Reshaping a minibinder against an anti-sigma factor

The surface this binder covered was mostly helical, with a patch of aromatic and aliphatic side chains bordered by acidic ones. It belonged to an anti-sigma factor from an Actinomycetota bacterium, possibly just one domain of that protein. All the structures and binding effects described here were computed, and none was measured.

The target sequence was: MEETENQIHVELPVKKEYARLLRLIVSGVASRMNFDLDGVDDLKIAVEEAYLMAMRGKVNSPLKTSFDMMADRLQITFQGTTRSQAGTEDQKENFGNFILDAVVDEMEINQSNTDFNVRMVKYL

The starting binder, 67 residues long, was: SRERRELVRRALAGMSEEEAKRVFEKGFASIAEDGLSAMSEEEIAALAAAALFLLKNNRELFEELKN

Structure prediction before any mutation:
Amino acid sequence: MEETENQIHVELPVKKEYARLLRLIVSGVASRMNFDLDGVDDLKIAVEEAYLMAMRGKVNSPLKTSFDMMADRLQITFQGTTRSQAGTEDQKENFGNFILDAVVDEMEINQSNTDFNVRMVKYL
Amino acid sequence: SRERRELVRRALAGMSEEEAKRVFEKGFASIAEDGLSAMSEEEIAALAAAALFLLKNNRELFEELKN
């Protein structure tokens, strides 16, 4: 019997207006998983910040996202390709990493000249 | 980290909108002038708490202040 048939995959353009769609999606997913209000709010902030990272990194459309609804946690991944220099040090952009770290339990951010990958985990 | 998240939660719990606006404006300007490395963990936590407060309670103001 499969225990993990609860994955949602969403591919979307990398454009500012789609950040709200991601917030709506994660709100629904987290609510179905019984995250409390603070947890739902944290996850909404997390996906928005990760999406802004993709925009700042000039990630090509589409951005591939997945929501893996596990028994004790939600894992969210963003994956895309990029055409620009990764790792540019802009202090305002680096502050976003502190926001993300404050709202999720685990995160991993990998940006290169060709790839953009973000993994975020929040436990129930 | 757990310690950083705790500092942020403590700062957020005592925060009003006026305090969040003041802290965010000052901290965001300080990053532009001096960078994150010049800020203490408490200052970074306060700035993060202010940002989270605004994002949760008055997103329109957050967007205005960020620009």

The binder's third helix lay across the target's Phe95, Phe98, Ile45 and Val103, with its other helices and a loop around the edges. Each step altered the best design so far, which we will call the parent.

We began with A51G, in the third helix, where alanine rested against the target's Phe95. Predicted affinity turned out essentially unchanged. Glycine only grazed the target's Ile99, so the lost methyl group had apparently contributed little. The parent stayed.

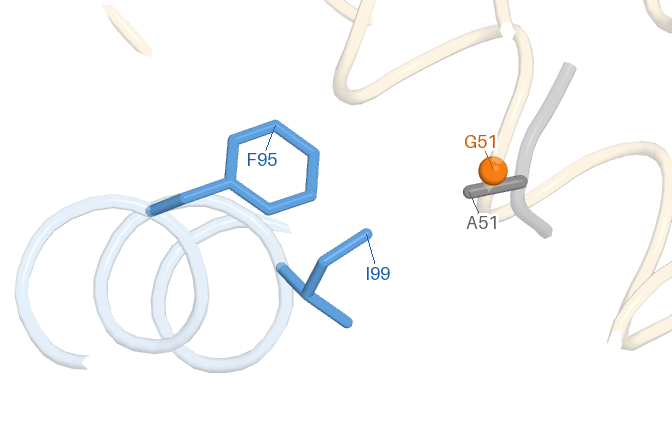
A51G beside the target's Phe95 and Ile99, with the old side chain gray, the new one orange and target residues blue. Dashes in these pictures mark polar contacts in a single prediction; a bond that most other predictions lack is treated as absent in the text.

Next door, L52K replaced a leucine lying on the target's Ile45 and Val103. For this variant, modelled affinity stayed about level. The pose shifted, and lysine kept Val103 while forming a salt bridge with the target's Asp42. That pairing may have offset the lost packing, but the substitution was not kept.

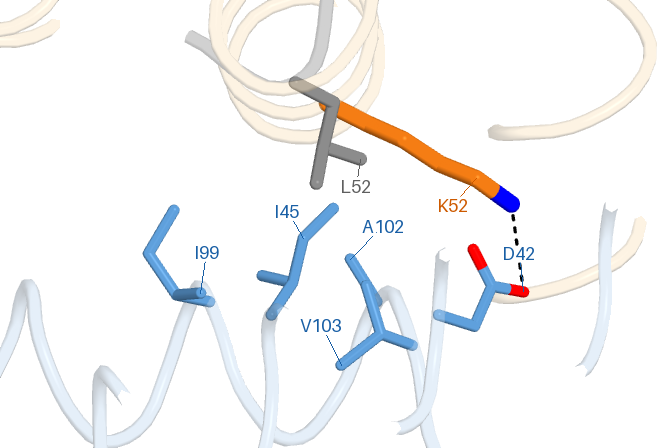
L52K with the target's Asp42, Ile45, Ile99, Ala102 and Val103.

K66R, in the fourth helix, changed a lysine that just brushed the target's Leu52. It had no appreciable effect on predicted binding. Arginine paired with the target's Glu49 but also approached the target's Arg56, so attraction and repulsion perhaps cancelled. The parent remained.

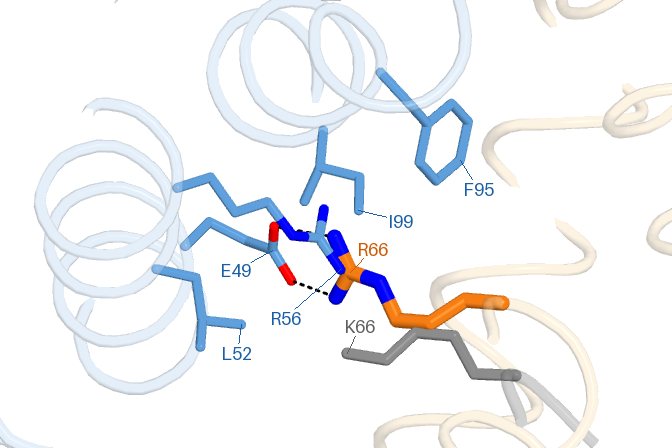
K66R with the target's Glu49, Leu52, Arg56, Phe95 and Ile99.

The next step combined F28M, I31L and L47F. In the second helix, Phe28 touched the target's Lys92, and Ile31 its Gln91, Lys92 and Phe95; Leu47, in the third, also met Phe95. Computed affinity came out about the same. Met28 and Leu31 only skimmed Phe95, while Phe47 reached both Phe95 and Phe98. Gains may have balanced losses, and none of the three was kept.

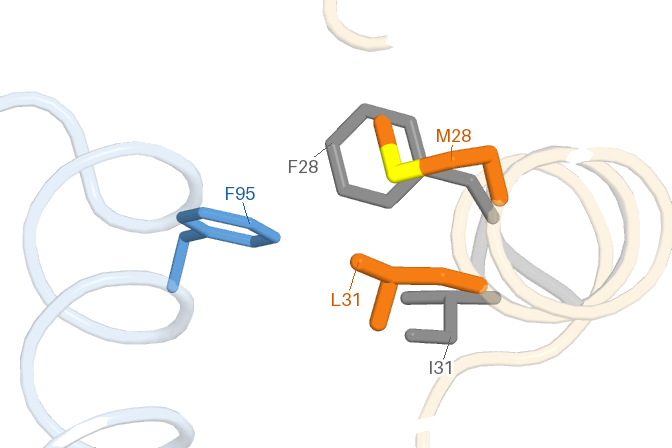
F28M and I31L near the target's Phe95, with the old binder laid onto the new pose.

L47E put a carboxylate where leucine sat against the target's Phe95. Relative to the parent, predicted affinity fell. No reliable bound arrangement emerged, plausibly because burying a negative charge against an aromatic ring costs hydration and offers little in return.

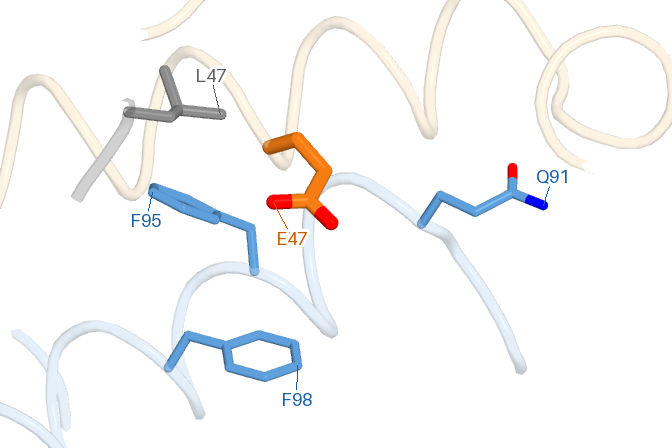
L47E, laid onto the earlier design's pose, with the target's Gln91, Phe95 and Phe98.

E63Q neutralized a fourth-helix glutamate lying near the target's similarly charged Glu48. In the model, this was neither favorable nor unfavorable. Glutamine made no lasting contact, suggesting that any repulsion at this edge had been mild. The starting design was still the parent.

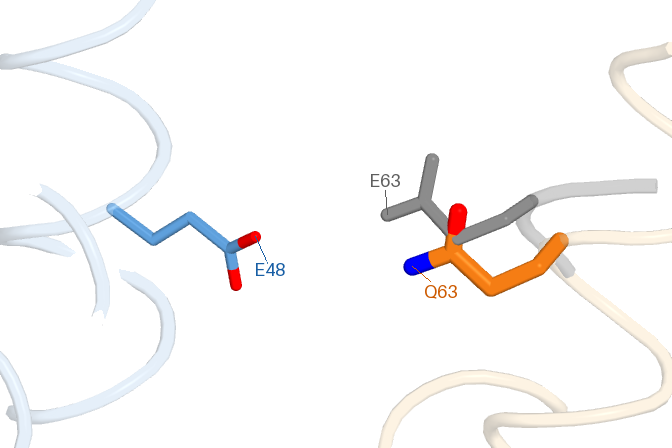
E63Q and the target's Glu48.

A51R returned to the alanine resting on the target's Phe95. Predicted affinity turned out higher. Arginine packed against Phe95 and Ile99 and formed a salt bridge with the target's Glu49. Its hydrocarbon stem probably suited the nonpolar patch while its charged tip reached the acidic border, something neither alanine nor glycine could do. The binder's first helix also gained contacts with the target's Phe98 and Asp101, while its second lost those with Gln91 and Lys92. This became the parent.

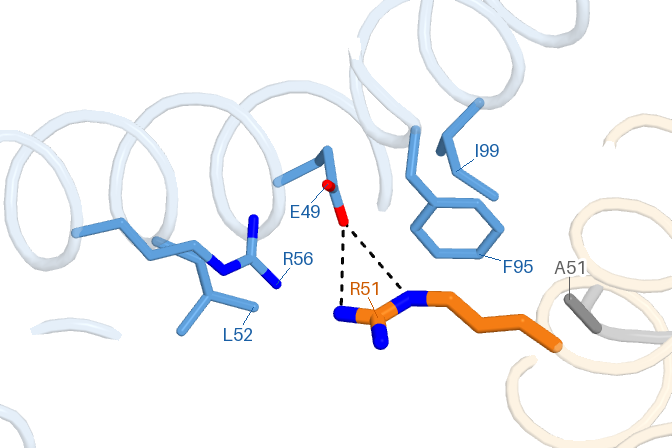
A51R with the target's Glu49, Leu52, Arg56, Phe95 and Ile99.

Then came R4Y, E41L and E64K together. Arg4, in the first helix, paired with the target's Glu93 and Asp101 and lay along Asn97 and Phe98. Glu41, in the third, touched Phe98 but sat near the negative Glu93, and Glu64 had no stable contact. Modelled affinity rose. Tyr4 hydrogen-bonded to the backbone of Phe98 and packed against Phe98, Asp101 and Ala102, while the binder's Arg5 formed a salt bridge with Asp101. Neither Leu41 nor Lys64 engaged the target consistently. The tyrosine's fit, relief of repulsion or the more positive charge could each have helped, and all three substitutions were carried forward.

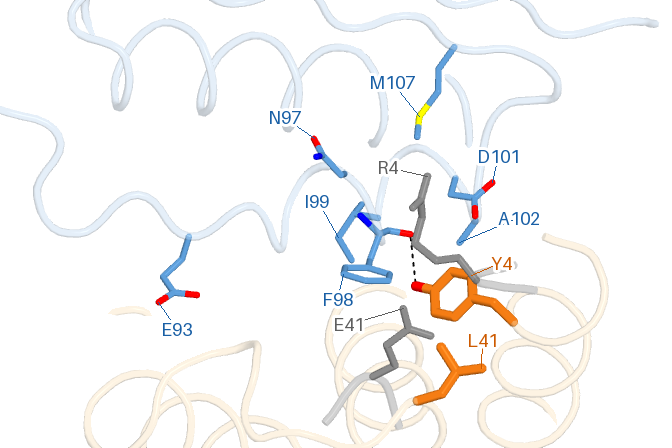
R4Y and E41L with the target's Glu93, Asn97, Phe98, Ile99, Asp101, Ala102 and Met107.

L36F enlarged a loop leucine nestled against the target's Asn94, Phe95 and Phe98. The computed effect on binding was unfavorable. Phenylalanine touched the target's Gln91, Asn94 and Phe95 but gave up Phe98, so the flat ring probably fitted this spot less well than the branched chain.

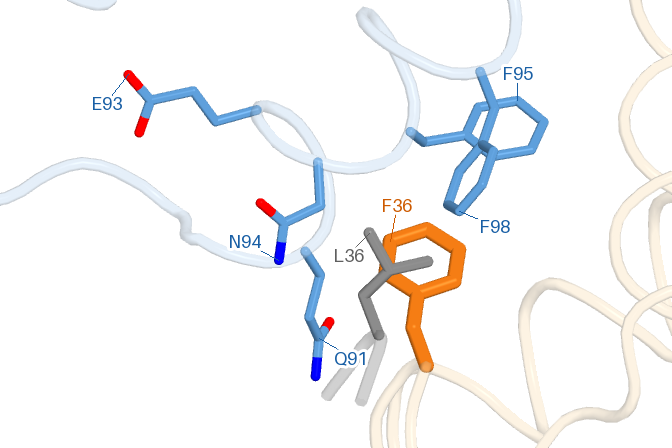
L36F with the target's Gln91, Glu93, Asn94, Phe95 and Phe98.

K56T changed a third-helix lysine that lay over the target's Ile45 and formed a salt bridge with Asp42. Predicted affinity turned out much lower. Threonine scarcely reached the target's Asp41 and Ile45. Being short and uncharged, it presumably lost both things lysine had offered, nonpolar cover and a partner for the acid.

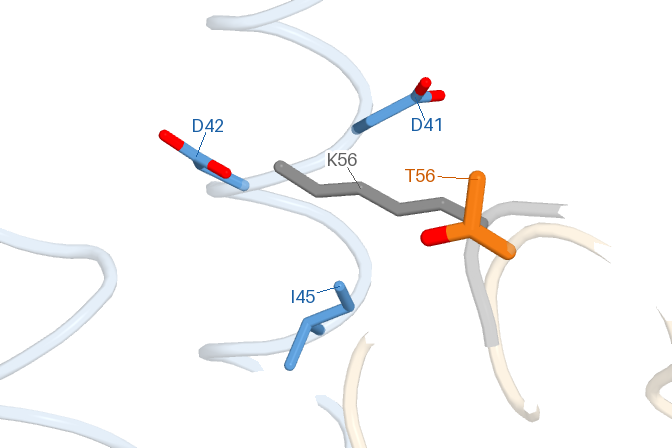
K56T with the target's Asp41, Asp42 and Ile45.

The following step introduced L47Y, F53Y and K66F. Of the binder's three old residues, only Leu47 held a steady contact, with the target's Phe95. Expected affinity dropped below the parent's. Tyr47 still met Phe95, Tyr53 found no regular partner, and Phe66 leaned on the target's Arg56. These contacts did not explain the loss or single out a cause.

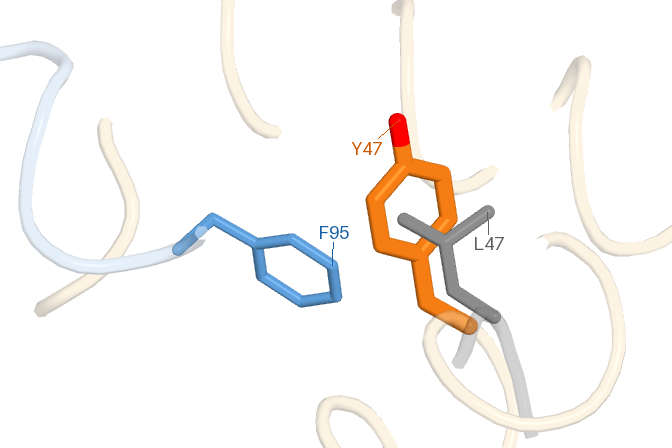
L47Y and the target's Phe95.

L36A shortened the loop leucine that touched the target's Asn94, Phe95 and Phe98. This was unfavorable for predicted binding. Alanine made only glancing contact with Phe98, probably leaving a gap. With both a larger and a smaller residue faring worse, leucine's size and shape seemed well matched here.

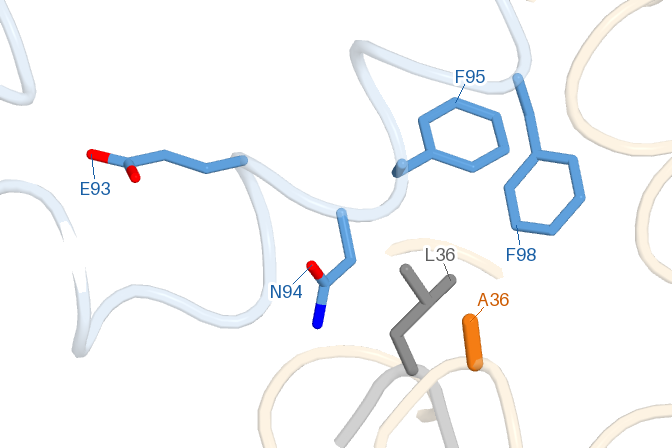
L36A with the target's Glu93, Asn94, Phe95 and Phe98.

A48R, L52M and E63Q arrived together. Ala48, in the third helix, lightly touched the target's Phe95 and Ile99, the binder's Leu52 lay on Ile45 and Val103, and Glu63 was near Glu48. Computed affinity came out far lower, with no dependable pose. E63Q alone had been neutral in an earlier parent. Forcing arginine into the nonpolar center was a plausible cause, although methionine could not be cleared.

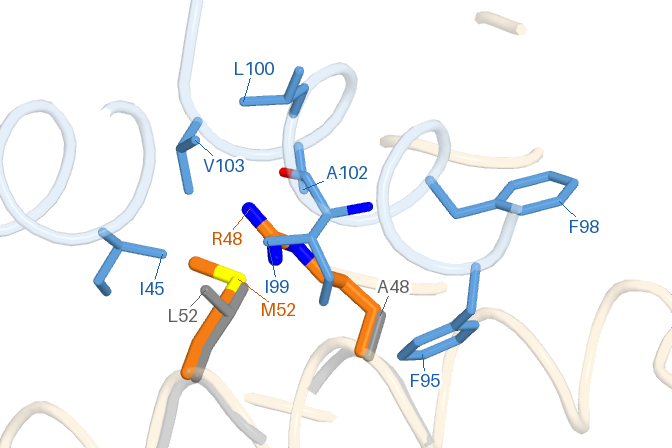
A48R and L52M, laid onto the earlier design's pose, with the target's Ile45, Phe95, Phe98, Ile99, Leu100, Ala102 and Val103.

L52Y placed an aromatic ring where the binder's leucine met the target's Ile45 and Val103. Predicted affinity fell sharply, and the complex had no convincing arrangement. Flexible lysine had been tolerated here in the starting design, so the likelier problem was the rigid bulk of tyrosine, more than its polarity.

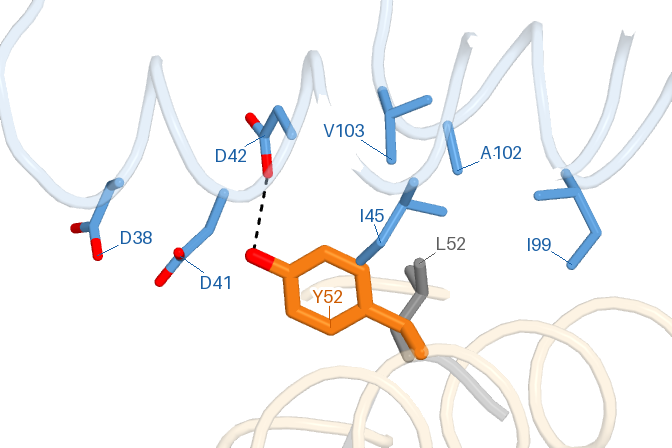
L52Y with the target's Asp38, Asp41, Asp42, Ile45, Ile99, Ala102 and Val103.

Y4R, L47Y and K56R formed the next step. Tyr4 had engaged the target's Phe98, Asp101 and Ala102, Leu47 its Phe95, and Lys56 its Asp42 and Ile45. The combination was predicted to be unfavorable. Arg4 paired with Asp101 but lacked tyrosine's backbone hydrogen bond, and the binder's Arg5 lost its own salt bridge there. Tyr47 stayed on Phe95, while Arg56 in the binder kept Asp42 but no longer covered Ile45. Any of these could have mattered.

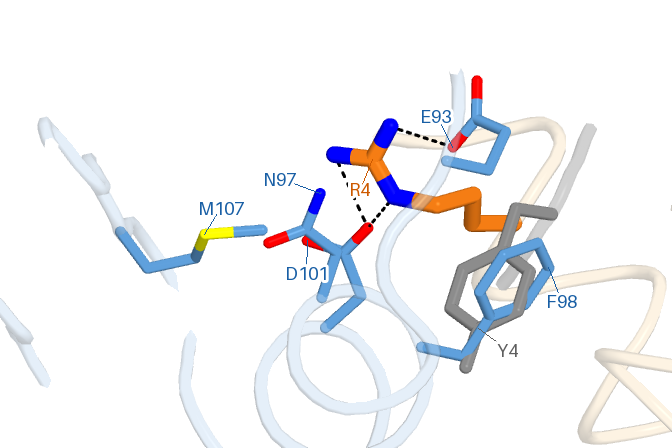
Y4R with the target's Glu93, Asn97, Phe98, Asp101 and Met107, the old binder laid onto the new pose.

I44R replaced a third-helix isoleucine seated against the target's Phe98. Modelled affinity turned out much lower. Arginine still touched Phe98 but gained no salt bridge, and the binder's Arg5 lost a hydrogen bond to the backbone of the target's Asp101. Unlike at position 51, the positive charge was probably stranded on a nonpolar surface.

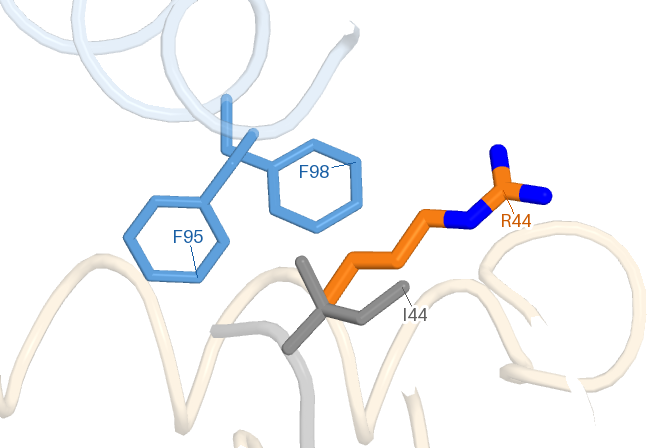
I44R with the target's Phe95 and Phe98.

I31L changed a second-helix isoleucine that, in this parent, had no sustained contact with the target. Predicted affinity rose. Leucine packed against the target's Phe95, probably because branching farther from the backbone let it reach the ring. The same substitution had shown no benefit earlier, but with two companions and a different parent. Now it was carried forward.

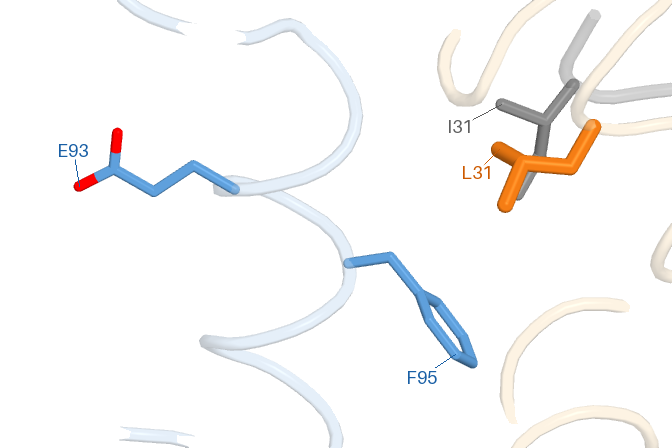
I31L with the target's Glu93 and Phe95.

R51K exchanged the arginine that paired with the target's Glu49 and lay on Ile99. The computed effect was favorable. Lysine kept both interactions, and the binder's Glu63 no longer sat close to the target's Glu48. The slimmer side chain may have fitted more easily, though such similar contacts left the reason uncertain. This substitution was kept too.

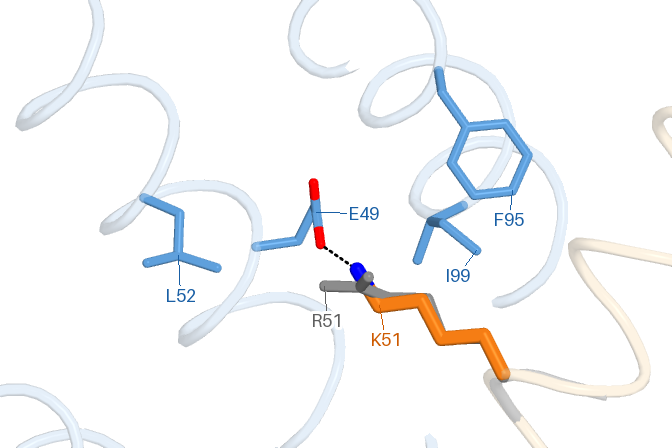
R51K with the target's Glu49, Leu52, Phe95 and Ile99.

That design was the best overall, with a confidently modelled interface and predicted binding far better than at the start. It carried R4Y, I31L, E41L, A51K and E64K.

Its sequence was: SREYRELVRRALAGMSEEEAKRVFEKGFASLAEDGLSAMSLEEIAALAAAKLFLLKNNRELFEKLKN

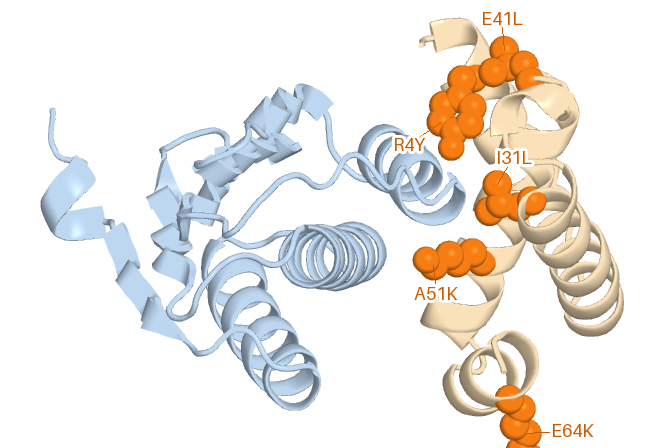
The whole final complex, with the target pale blue, the binder pale orange and the side chains that differ from the start as orange spheres.

So what did this target want? The predictions favored a close-fitting aliphatic cover for its Phe95 and Phe98, supplied by the binder's Leu31, Leu36, Ile44 and Leu47 alongside a small Ala48. The binder's Leu52 and Leu55 extended that cover over the target's Ile45, with Leu52 also reaching Val103.

At the border, they favored long, positive side chains able to pack and pair at once: the binder's Lys51 over the target's Ile99 to Glu49, and Lys56 over Ile45 to Asp38 and Asp42. The best design also used Tyr4 against the target's Phe98 and Ala102, Arg5 against Asp101, and Arg59 against Glu48, although none of these was tested alone.

The predictions argued against unpaired charges on the aromatic patch, as with glutamate at binder position 47 or arginine at 44, against phenylalanine at 36 or tyrosine at 52, and against shortening the side chains at 36 or 56. A new salt bridge was not enough by itself; charge did best where the chain beneath it also packed and the nonpolar center stayed covered.